The target was a WYL domain-containing protein from Bacteroidota, possibly a single domain of it: MEDYHVKRHMHYSPNLTHCIETAMNERLCIEIEYESNEREVTQRLVEPIRLIFNKSKRQLAAYCRLREDFRAFRLDRMAMAKIVNQPFEMKTFPEDRLEP

The starting binder was a nanobody, numbered here sequentially along its chain: QVQLQESGGGLVQAGGSLRLSCAASGSTSSIKAMGWYRQAPGKLRELVAAISRSGITLYADSVKGRFTISRDNAKNTVYLQMNSLKAEDTAVYYCNAEARKGSGFVNYWGQGTQVTVSS

This is the structural model for those sequences.
Amino acid sequence: MEDYHVKRHMHYSPNLTHCIETAMNERLCIEIEYESNEREVTQRLVEPIRLIFNKSKRQLAAYCRLREDFRAFRLDRMAMAKIVNQPFEMKTFPEDRLEP
Amino acid sequence: QVQLQESGGGLVQAGGSLRLSCAASGSTSSIKAMGWYRQAPGKLRELVAAISRSGITLYADSVKGRFTISRDNAKNTVYLQMNSLKAEDTAVYYCNAEARKGSGFVNYWGQGTQVTVSS
């Protein structure tokens, strides 16, 4: 497993952050592969709202189009992200949905 | 507390069609997204198609234009119309539902239905 210098438990790539920032700036959706706490990998279609960086966590606050609901996604659990040509209007993320 | 039952798999010739169905039972009001994943021998399970409650769809690139997902919310059933089938579509197809559980979400999976595409 290739470890990047940013995270100590999961694979994390600076290219992932750049992909997400580009999508936010362009107001385009991303498809992501995401690993749950139960280690199930599923795909999501999300509207990226805000990247949140703090000491121990890197999260993407987003609106998930498949769930039709807001969710924070940990970057260290994203196996892949791909920008798709599906524009969105920026939404306000409800702060009570951030993971501790 | 969601149970998923797949049907419609089988053996089909290349170029042919199949329609898969998956009926959900139990706590179905909590279901937000439904879809299909598939797994071929020696490969990881991969997305085929997913659909939201309002009908927003997501497809794997390998099936776009050939497969169509649809959903009947009243019956809590998701369908996958598979046209122009190829040998590479041979796999076990699993129904998936994502449901709200508390402040989070949980995934439910069916037991799978075999699709085999012969030349």

The site combined a strand, the target's Glu40 to Arg44, with a mostly charged stretch from Arg65 to Asp69. The nanobody's framework lay along the strand, CDR2 met Arg65, Leu66 and Glu68, and CDR3 formed salt bridges with Arg44, Arg67 and Asp69. All structures and binding effects described here, however reasonable they appear, were computed and not measured.

## Mutant 1: positions 52, 54 and 57

S52Q, S54N and T57W together gave a large predicted loss. Both CDR2 serines had hydrogen-bonded to the target's Glu68, while Thr57 only grazed its Leu45. The mutant could not be placed reliably on the target. Bulkier side chains may have crowded the Glu68 contact, but no single mutation could be blamed, and the starting design remained the current lead.

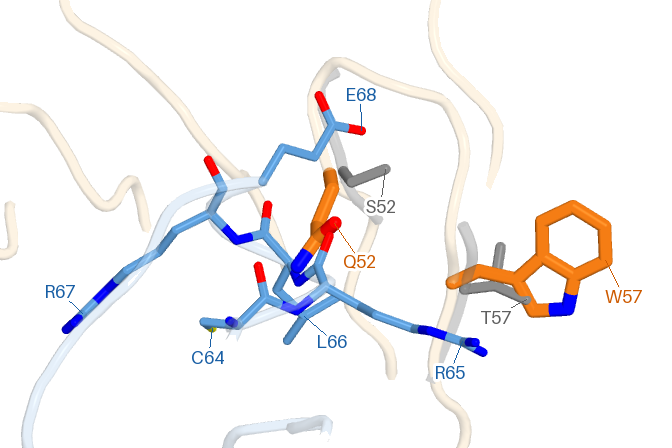
S52Q and T57W, with the mutant overlaid on the earlier pose near Cys64 to Glu68, showing old side chains in gray, new ones in orange and target residues in blue. Dashes in these pictures mark polar contacts in a single prediction; some don't hold up in repeat predictions, and the text doesn't count them.

## Mutant 2: position 104

G104D was computed to be favorable and became the current lead. Neither glycine nor aspartate at this CDR3 position held a lasting contact with the target, so the contacts did not explain the gain. Longer-range attraction to the arginine-rich site was one possibility.

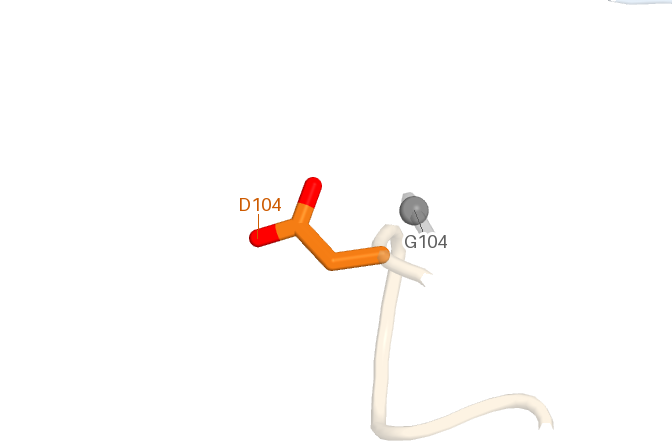
G104D, with no target residue near enough to be drawn.

## Mutant 3: positions 50, 58 and 107

Combining A50L, L58V and N107G brought a predicted loss and was not carried forward. Leu50 added contact with the target's Arg44, but the shorter Val58 no longer reached Glu31 or Arg44, and Gly107 lacked the asparagine's hydrogen bond to Glu40. The pose shifted, trading several contacts and breaking the salt bridge between the binder's Asp61 and the target's Lys82.

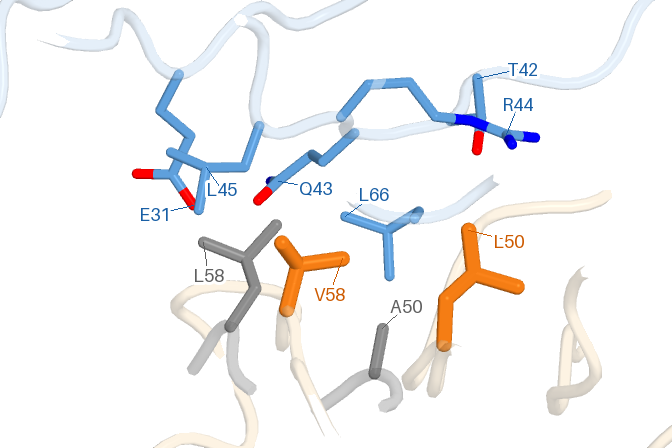
L58V and A50L with the target's Glu31, Thr42 to Leu45, and Leu66.

## Mutant 4: position 107

N107D alone was computed to be strongly unfavorable, leaving the current lead unchanged. Asn107 had hydrogen-bonded to the target's Glu40. Aspartate, nearly identical in shape, instead put a negative charge beside that carboxylate, making repulsion the likely cause. The binder's Leu58 also lost touch with the target's Arg44.

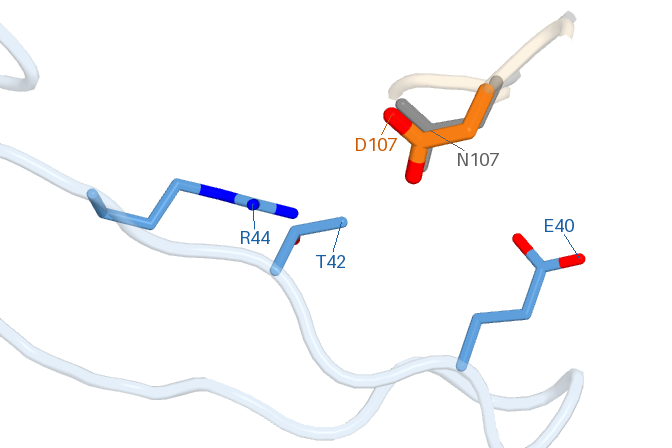
N107D with the target's Glu40, Thr42 and Arg44.

## Mutant 5: positions 32, 33 and 52

A large predicted loss followed K32R, A33V and S52T, which were discarded. Lys32 had rested against the target's Arg67, Ala33 against Leu66, and Ser52 against Leu66 and Glu68. No dependable binding arrangement emerged for the mutant. Each substitution was conservative but added bulk, suggesting little spare room around this loop of the target.

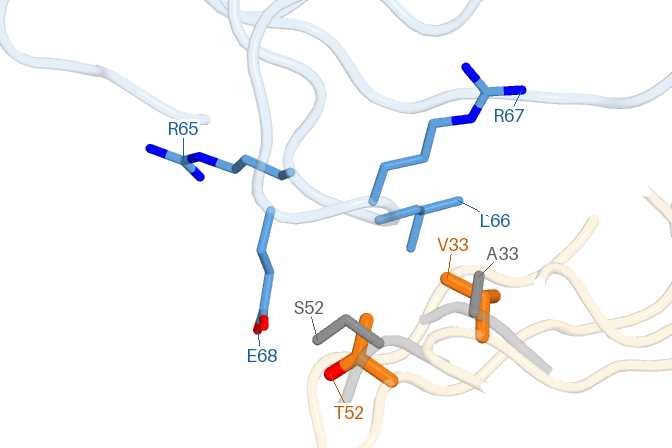
S52T and A33V with the target's Arg65 to Glu68.

## Mutant 6: positions 56, 103 and 105

I56T, S103D and F105G yielded a predicted gain, and this mutant became the current lead. Thr56 preserved the contact with the target's Arg65. Gly105 gave up the phenylalanine's packing against Arg67, but position 103, previously unengaged, now hydrogen-bonded through its backbone to Arg67 and Arg71.

The binder's Asp104 also joined the interface, with a hydrogen bond to Asn37, a backbone bond to Arg67 and a salt bridge to Arg71. A more flexible, acidic CDR3 may have settled closer to the arginines, although the three mutations' contributions were not separated.

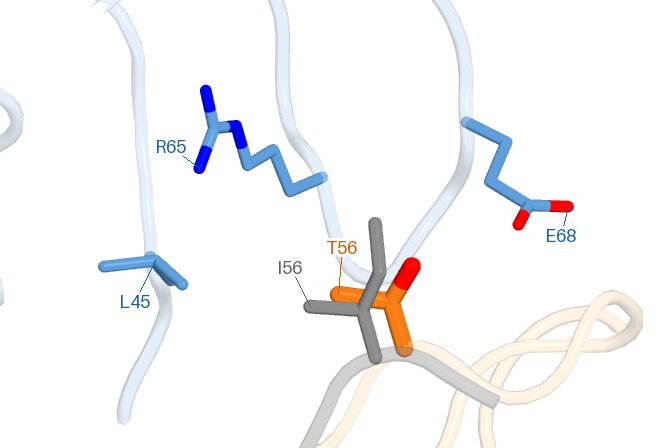
I56T with the target's Leu45, Arg65 and Glu68.

## Mutant 7: position 107

N107K was computed to be highly unfavorable and was dropped. In the current lead, Asn107 only brushed the target's Ser36, Glu40, Thr42 and Arg44. Lysine pressed against Glu40 and Thr42 but brought its positive charge near Arg44, and the binder's Glu98 lost a salt bridge to Arg71. Taken with N107D, this suggested that a position flanked by opposite charges tolerated neither sign.

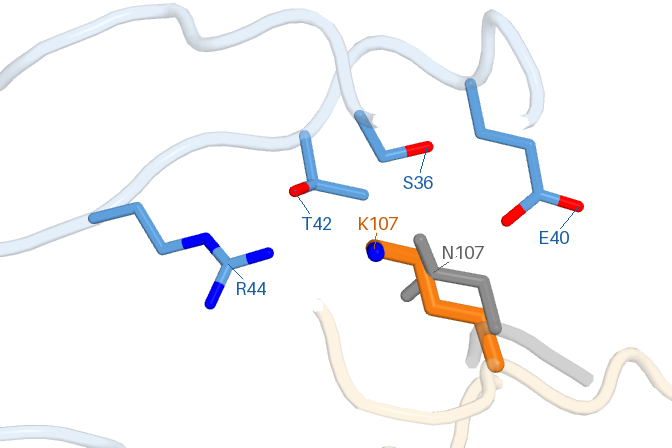
N107K with the target's Ser36, Glu40, Thr42 and Arg44.

## Mutant 8: positions 103 to 105

D103A, D104G and G105F produced a predicted loss, so the current lead stood. Phe105 regained its place against the target's Arg67, but positions 103 and 104 disengaged, giving up their hydrogen bonds and Asp104's salt bridges to Arg71 and Arg77. The aromatic contact apparently could not replace that polar network.

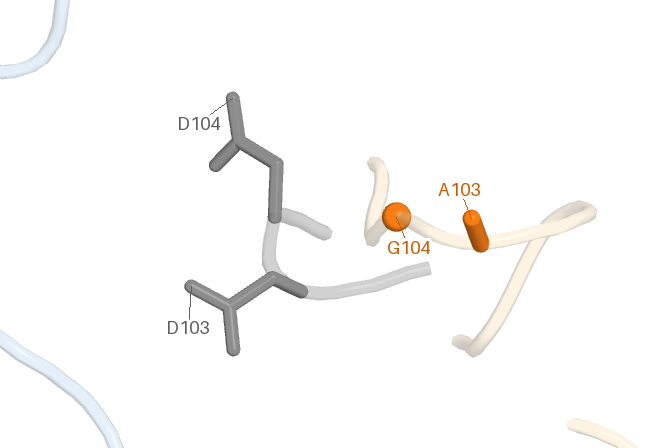
D104G and D103A, with the earlier binder overlaid on the new pose and no target residue near enough to be drawn.

## Mutant 9: positions 53, 100 and 103

The combination of R53S, R100E and D103S was computed to be unfavorable and was not kept. Ser53 gained a hydrogen bond to the target's Glu68. Ser103 kept the backbone bond to Arg71 and exchanged the one to Arg67 for a bond to the target's Glu99. Glu100 shed the arginine's repulsion from Arg67 and Arg97, but also its salt bridge to Asp69. These mixed changes pointed to no single cause.

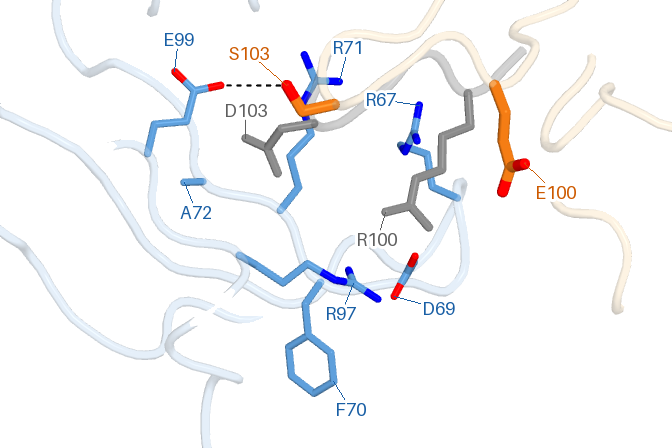
D103S and R100E with the target's Arg67, Asp69, Arg71, Arg97 and Glu99.

## Mutant 10: position 103

D103L left predicted binding essentially unchanged, and Asp103 was retained. Leucine lay against the target's Arg97 in place of the backbone bonds to Arg67 and Arg71. The negative charge here therefore seemed dispensable, perhaps because nonpolar contact compensated.

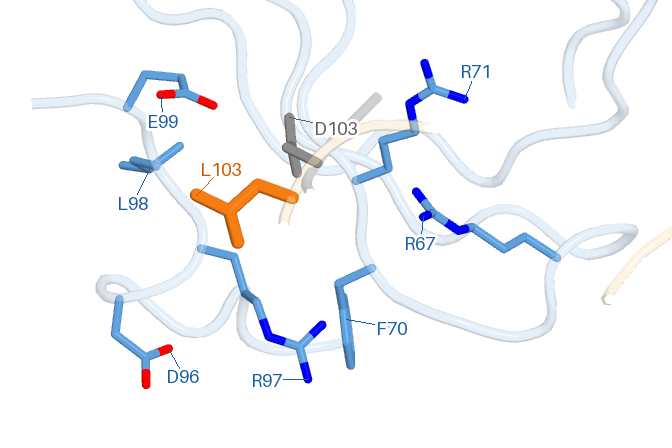
D103L with the target's Arg67, Arg71 and Asp96 to Glu99.

## Mutant 11: position 52

S52G was computed to be unfavorable, and the serine stayed. Glycine removed the hydrogen bond to the target's Glu68 and left only faint contact with it and Leu66. Since both mutants with larger residues here had also fared poorly, albeit alongside other mutations, serine appeared to offer a useful hydroxyl at a suitable size.

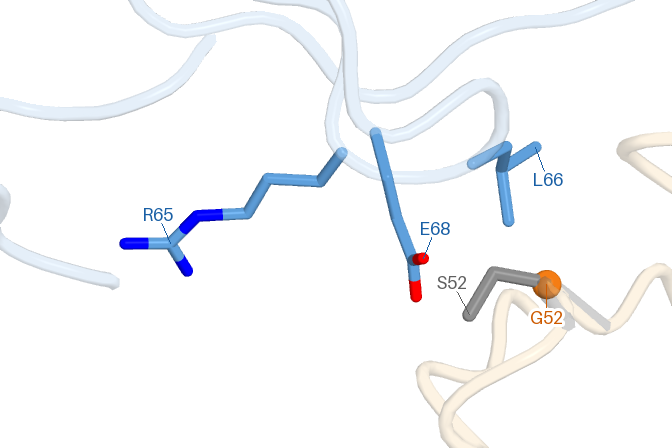
S52G with the target's Arg65, Leu66 and Glu68.

## Mutant 12: position 104

With D104P came a predicted loss, and the current lead was kept. Proline made backbone hydrogen bonds to the target's Arg67 and Arg71, but lost the bond to Asn37 and the salt bridges to Arg71 and Arg77. The neighboring Asp103 formed new salt bridges to Arg67 and Arg71, seemingly without making up for the missing carboxylate or the stiffer backbone.

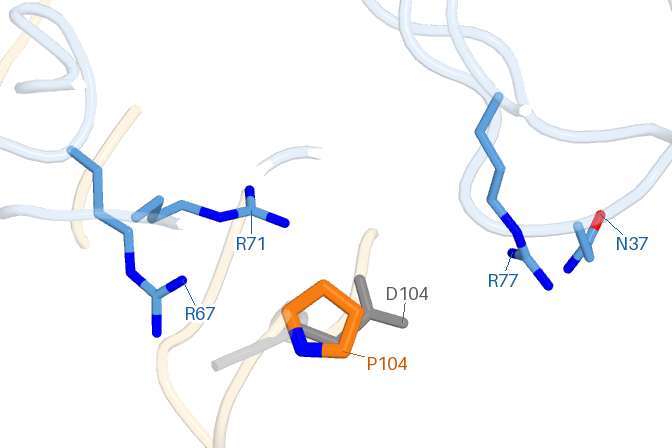
D104P with the target's Asn37, Arg67, Arg71 and Arg77.

## Mutant 13: position 54

S54Y resulted in a predicted loss and was set aside. The backbone hydrogen bond to the target's Glu68 survived, but the side-chain bond gave way to packing by tyrosine. The carboxylate was probably better served by a short hydrogen-bond donor than by an aromatic ring.

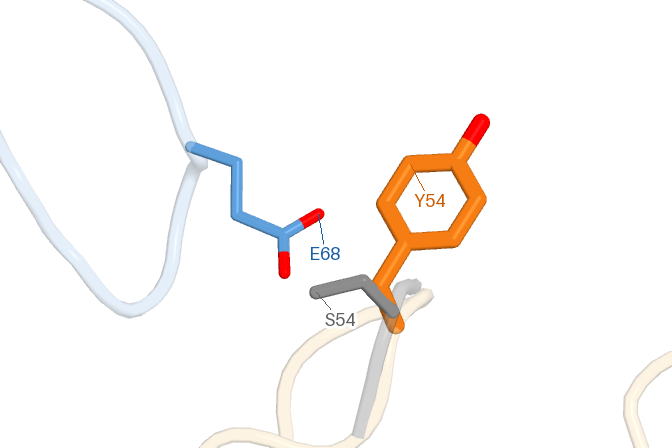
S54Y with the target's Glu68.

## Mutant 14: positions 56, 96 and 105

T56R, N96G and G105R were together computed to be very unfavorable, and none was adopted. Thr56 had contacted the target's Arg65, Asn96 had skimmed Thr42, and Gly105 had lain near Arg67 and Arg71. The mutant's placement was too uncertain to assign contacts. Repulsion was plausible, since both new arginines occupied positions that had faced target arginines.

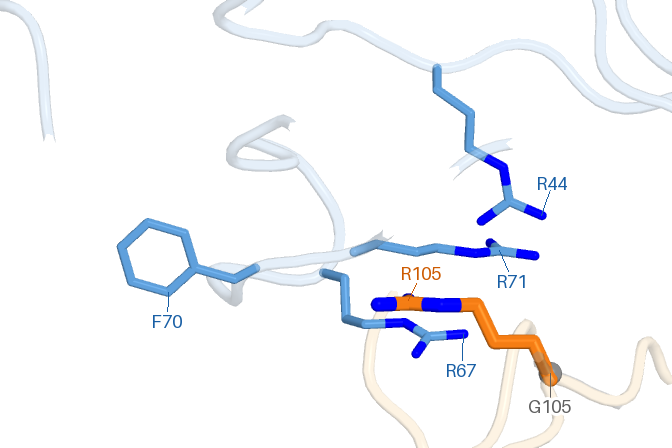
G105R, with the mutant overlaid on the earlier pose near the target's Arg44, Arg67, Phe70 and Arg71.

## Mutant 15: position 105

G105S was computed to be roughly neutral, so glycine remained. Serine added hydrogen bonds to the target's Arg44 and Arg67. However, the binder's Glu98 lost its salt bridge to Arg71, and Asp103 lost its backbone bond to Arg67 while gaining a bond to the target's Ala72 backbone. These exchanges may have cancelled out.

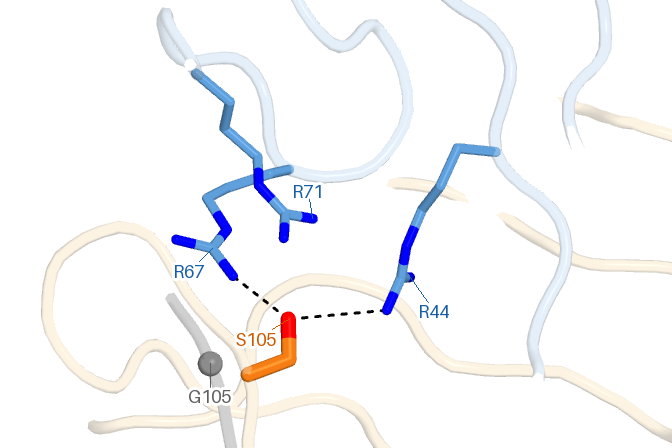
G105S with the target's Arg44, Arg67 and Arg71.

## Mutant 16: position 100

R100S made little predicted difference and was not adopted. Arg100 had paired with the target's Asp69 while sitting near the positive Arg67 and Arg97. Serine, only grazing Arg67, removed both attraction and repulsion, which had presumably been close to balance.

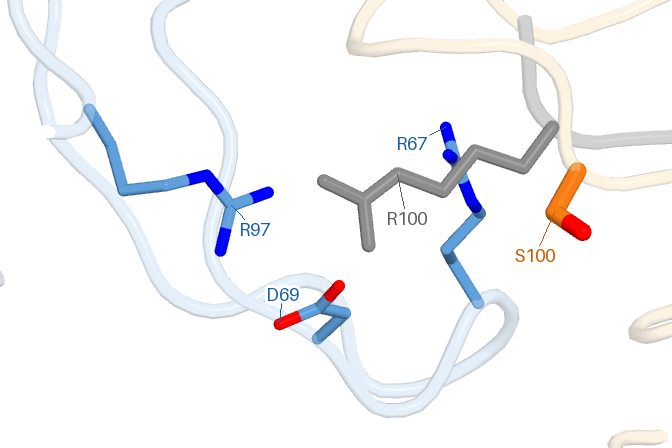
R100S with the target's Arg67, Asp69 and Arg97.

## Mutant 17: position 53

For R53I, neither a gain nor a loss was predicted, and the current lead stood. Arginine and isoleucine each made only marginal contact with the target's Glu68, suggesting that this side chain mattered little, unlike the serines on either side.

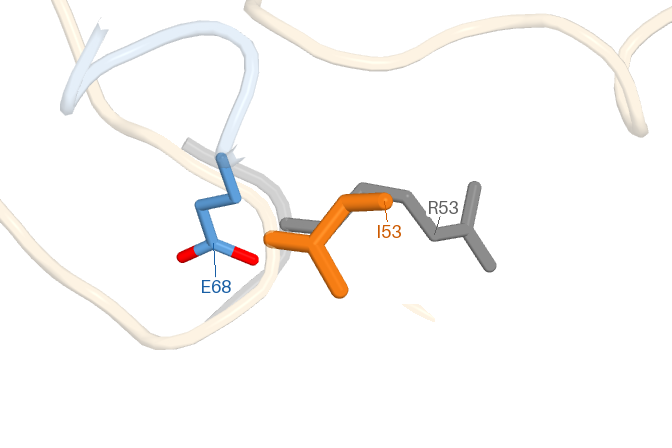
R53I with the target's Glu68.

## The final design and the target's preferences

The best design was mutant 6, whose I56T, S103D, G104D and F105G mutations gave a large predicted gain over the start and a confidently modelled interface: QVQLQESGGGLVQAGGSLRLSCAASGSTSSIKAMGWYRQAPGKLRELVAAISRSGTTLYADSVKGRFTISRDNAKNTVYLQMNSLKAEDTAVYYCNAEARKGDDGVNYWGQGTQVTVSS

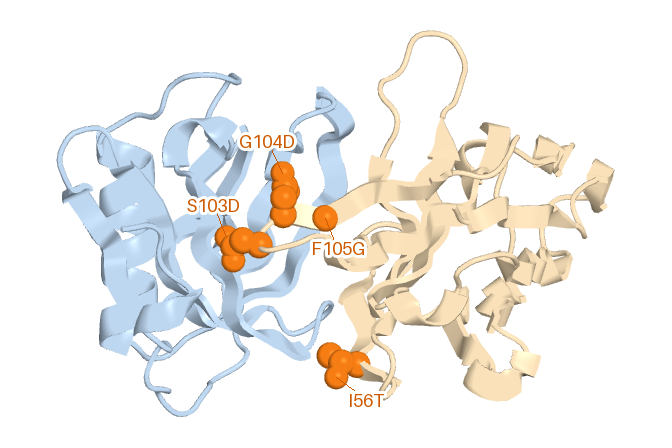
The whole final complex, with the target in pale blue, the binder in pale orange and side chains differing from the start as orange spheres.

The predictions favored two polar anchors. One was the pair of CDR2 serines, at 52 and 54, hydrogen-bonded to the target's Glu68. The other was an acidic CDR3, with Asp104 engaging the target's Asn37, Arg71 and Arg77, and Glu98 pairing with Arg44, Arg67 and Arg71. Glycine or serine suited position 105, and neutral asparagine suited 107. Around these, the binder's Ala33, Ala50 and Leu58 covered the target's Leu66, while Tyr37, Leu47 and Trp109 lined the strand, though none was tested alone. Binder positions 53, 100 and 103 each tolerated a very different side chain.

The predictions argued against either charge at 107, removing the hydroxyl at 52, an aromatic ring at 54 and proline at 104. Less certainly, because the evidence came from combined mutations, they also disfavored extra bulk around the target's Leu66 and Glu68 and new positive charges facing its arginines.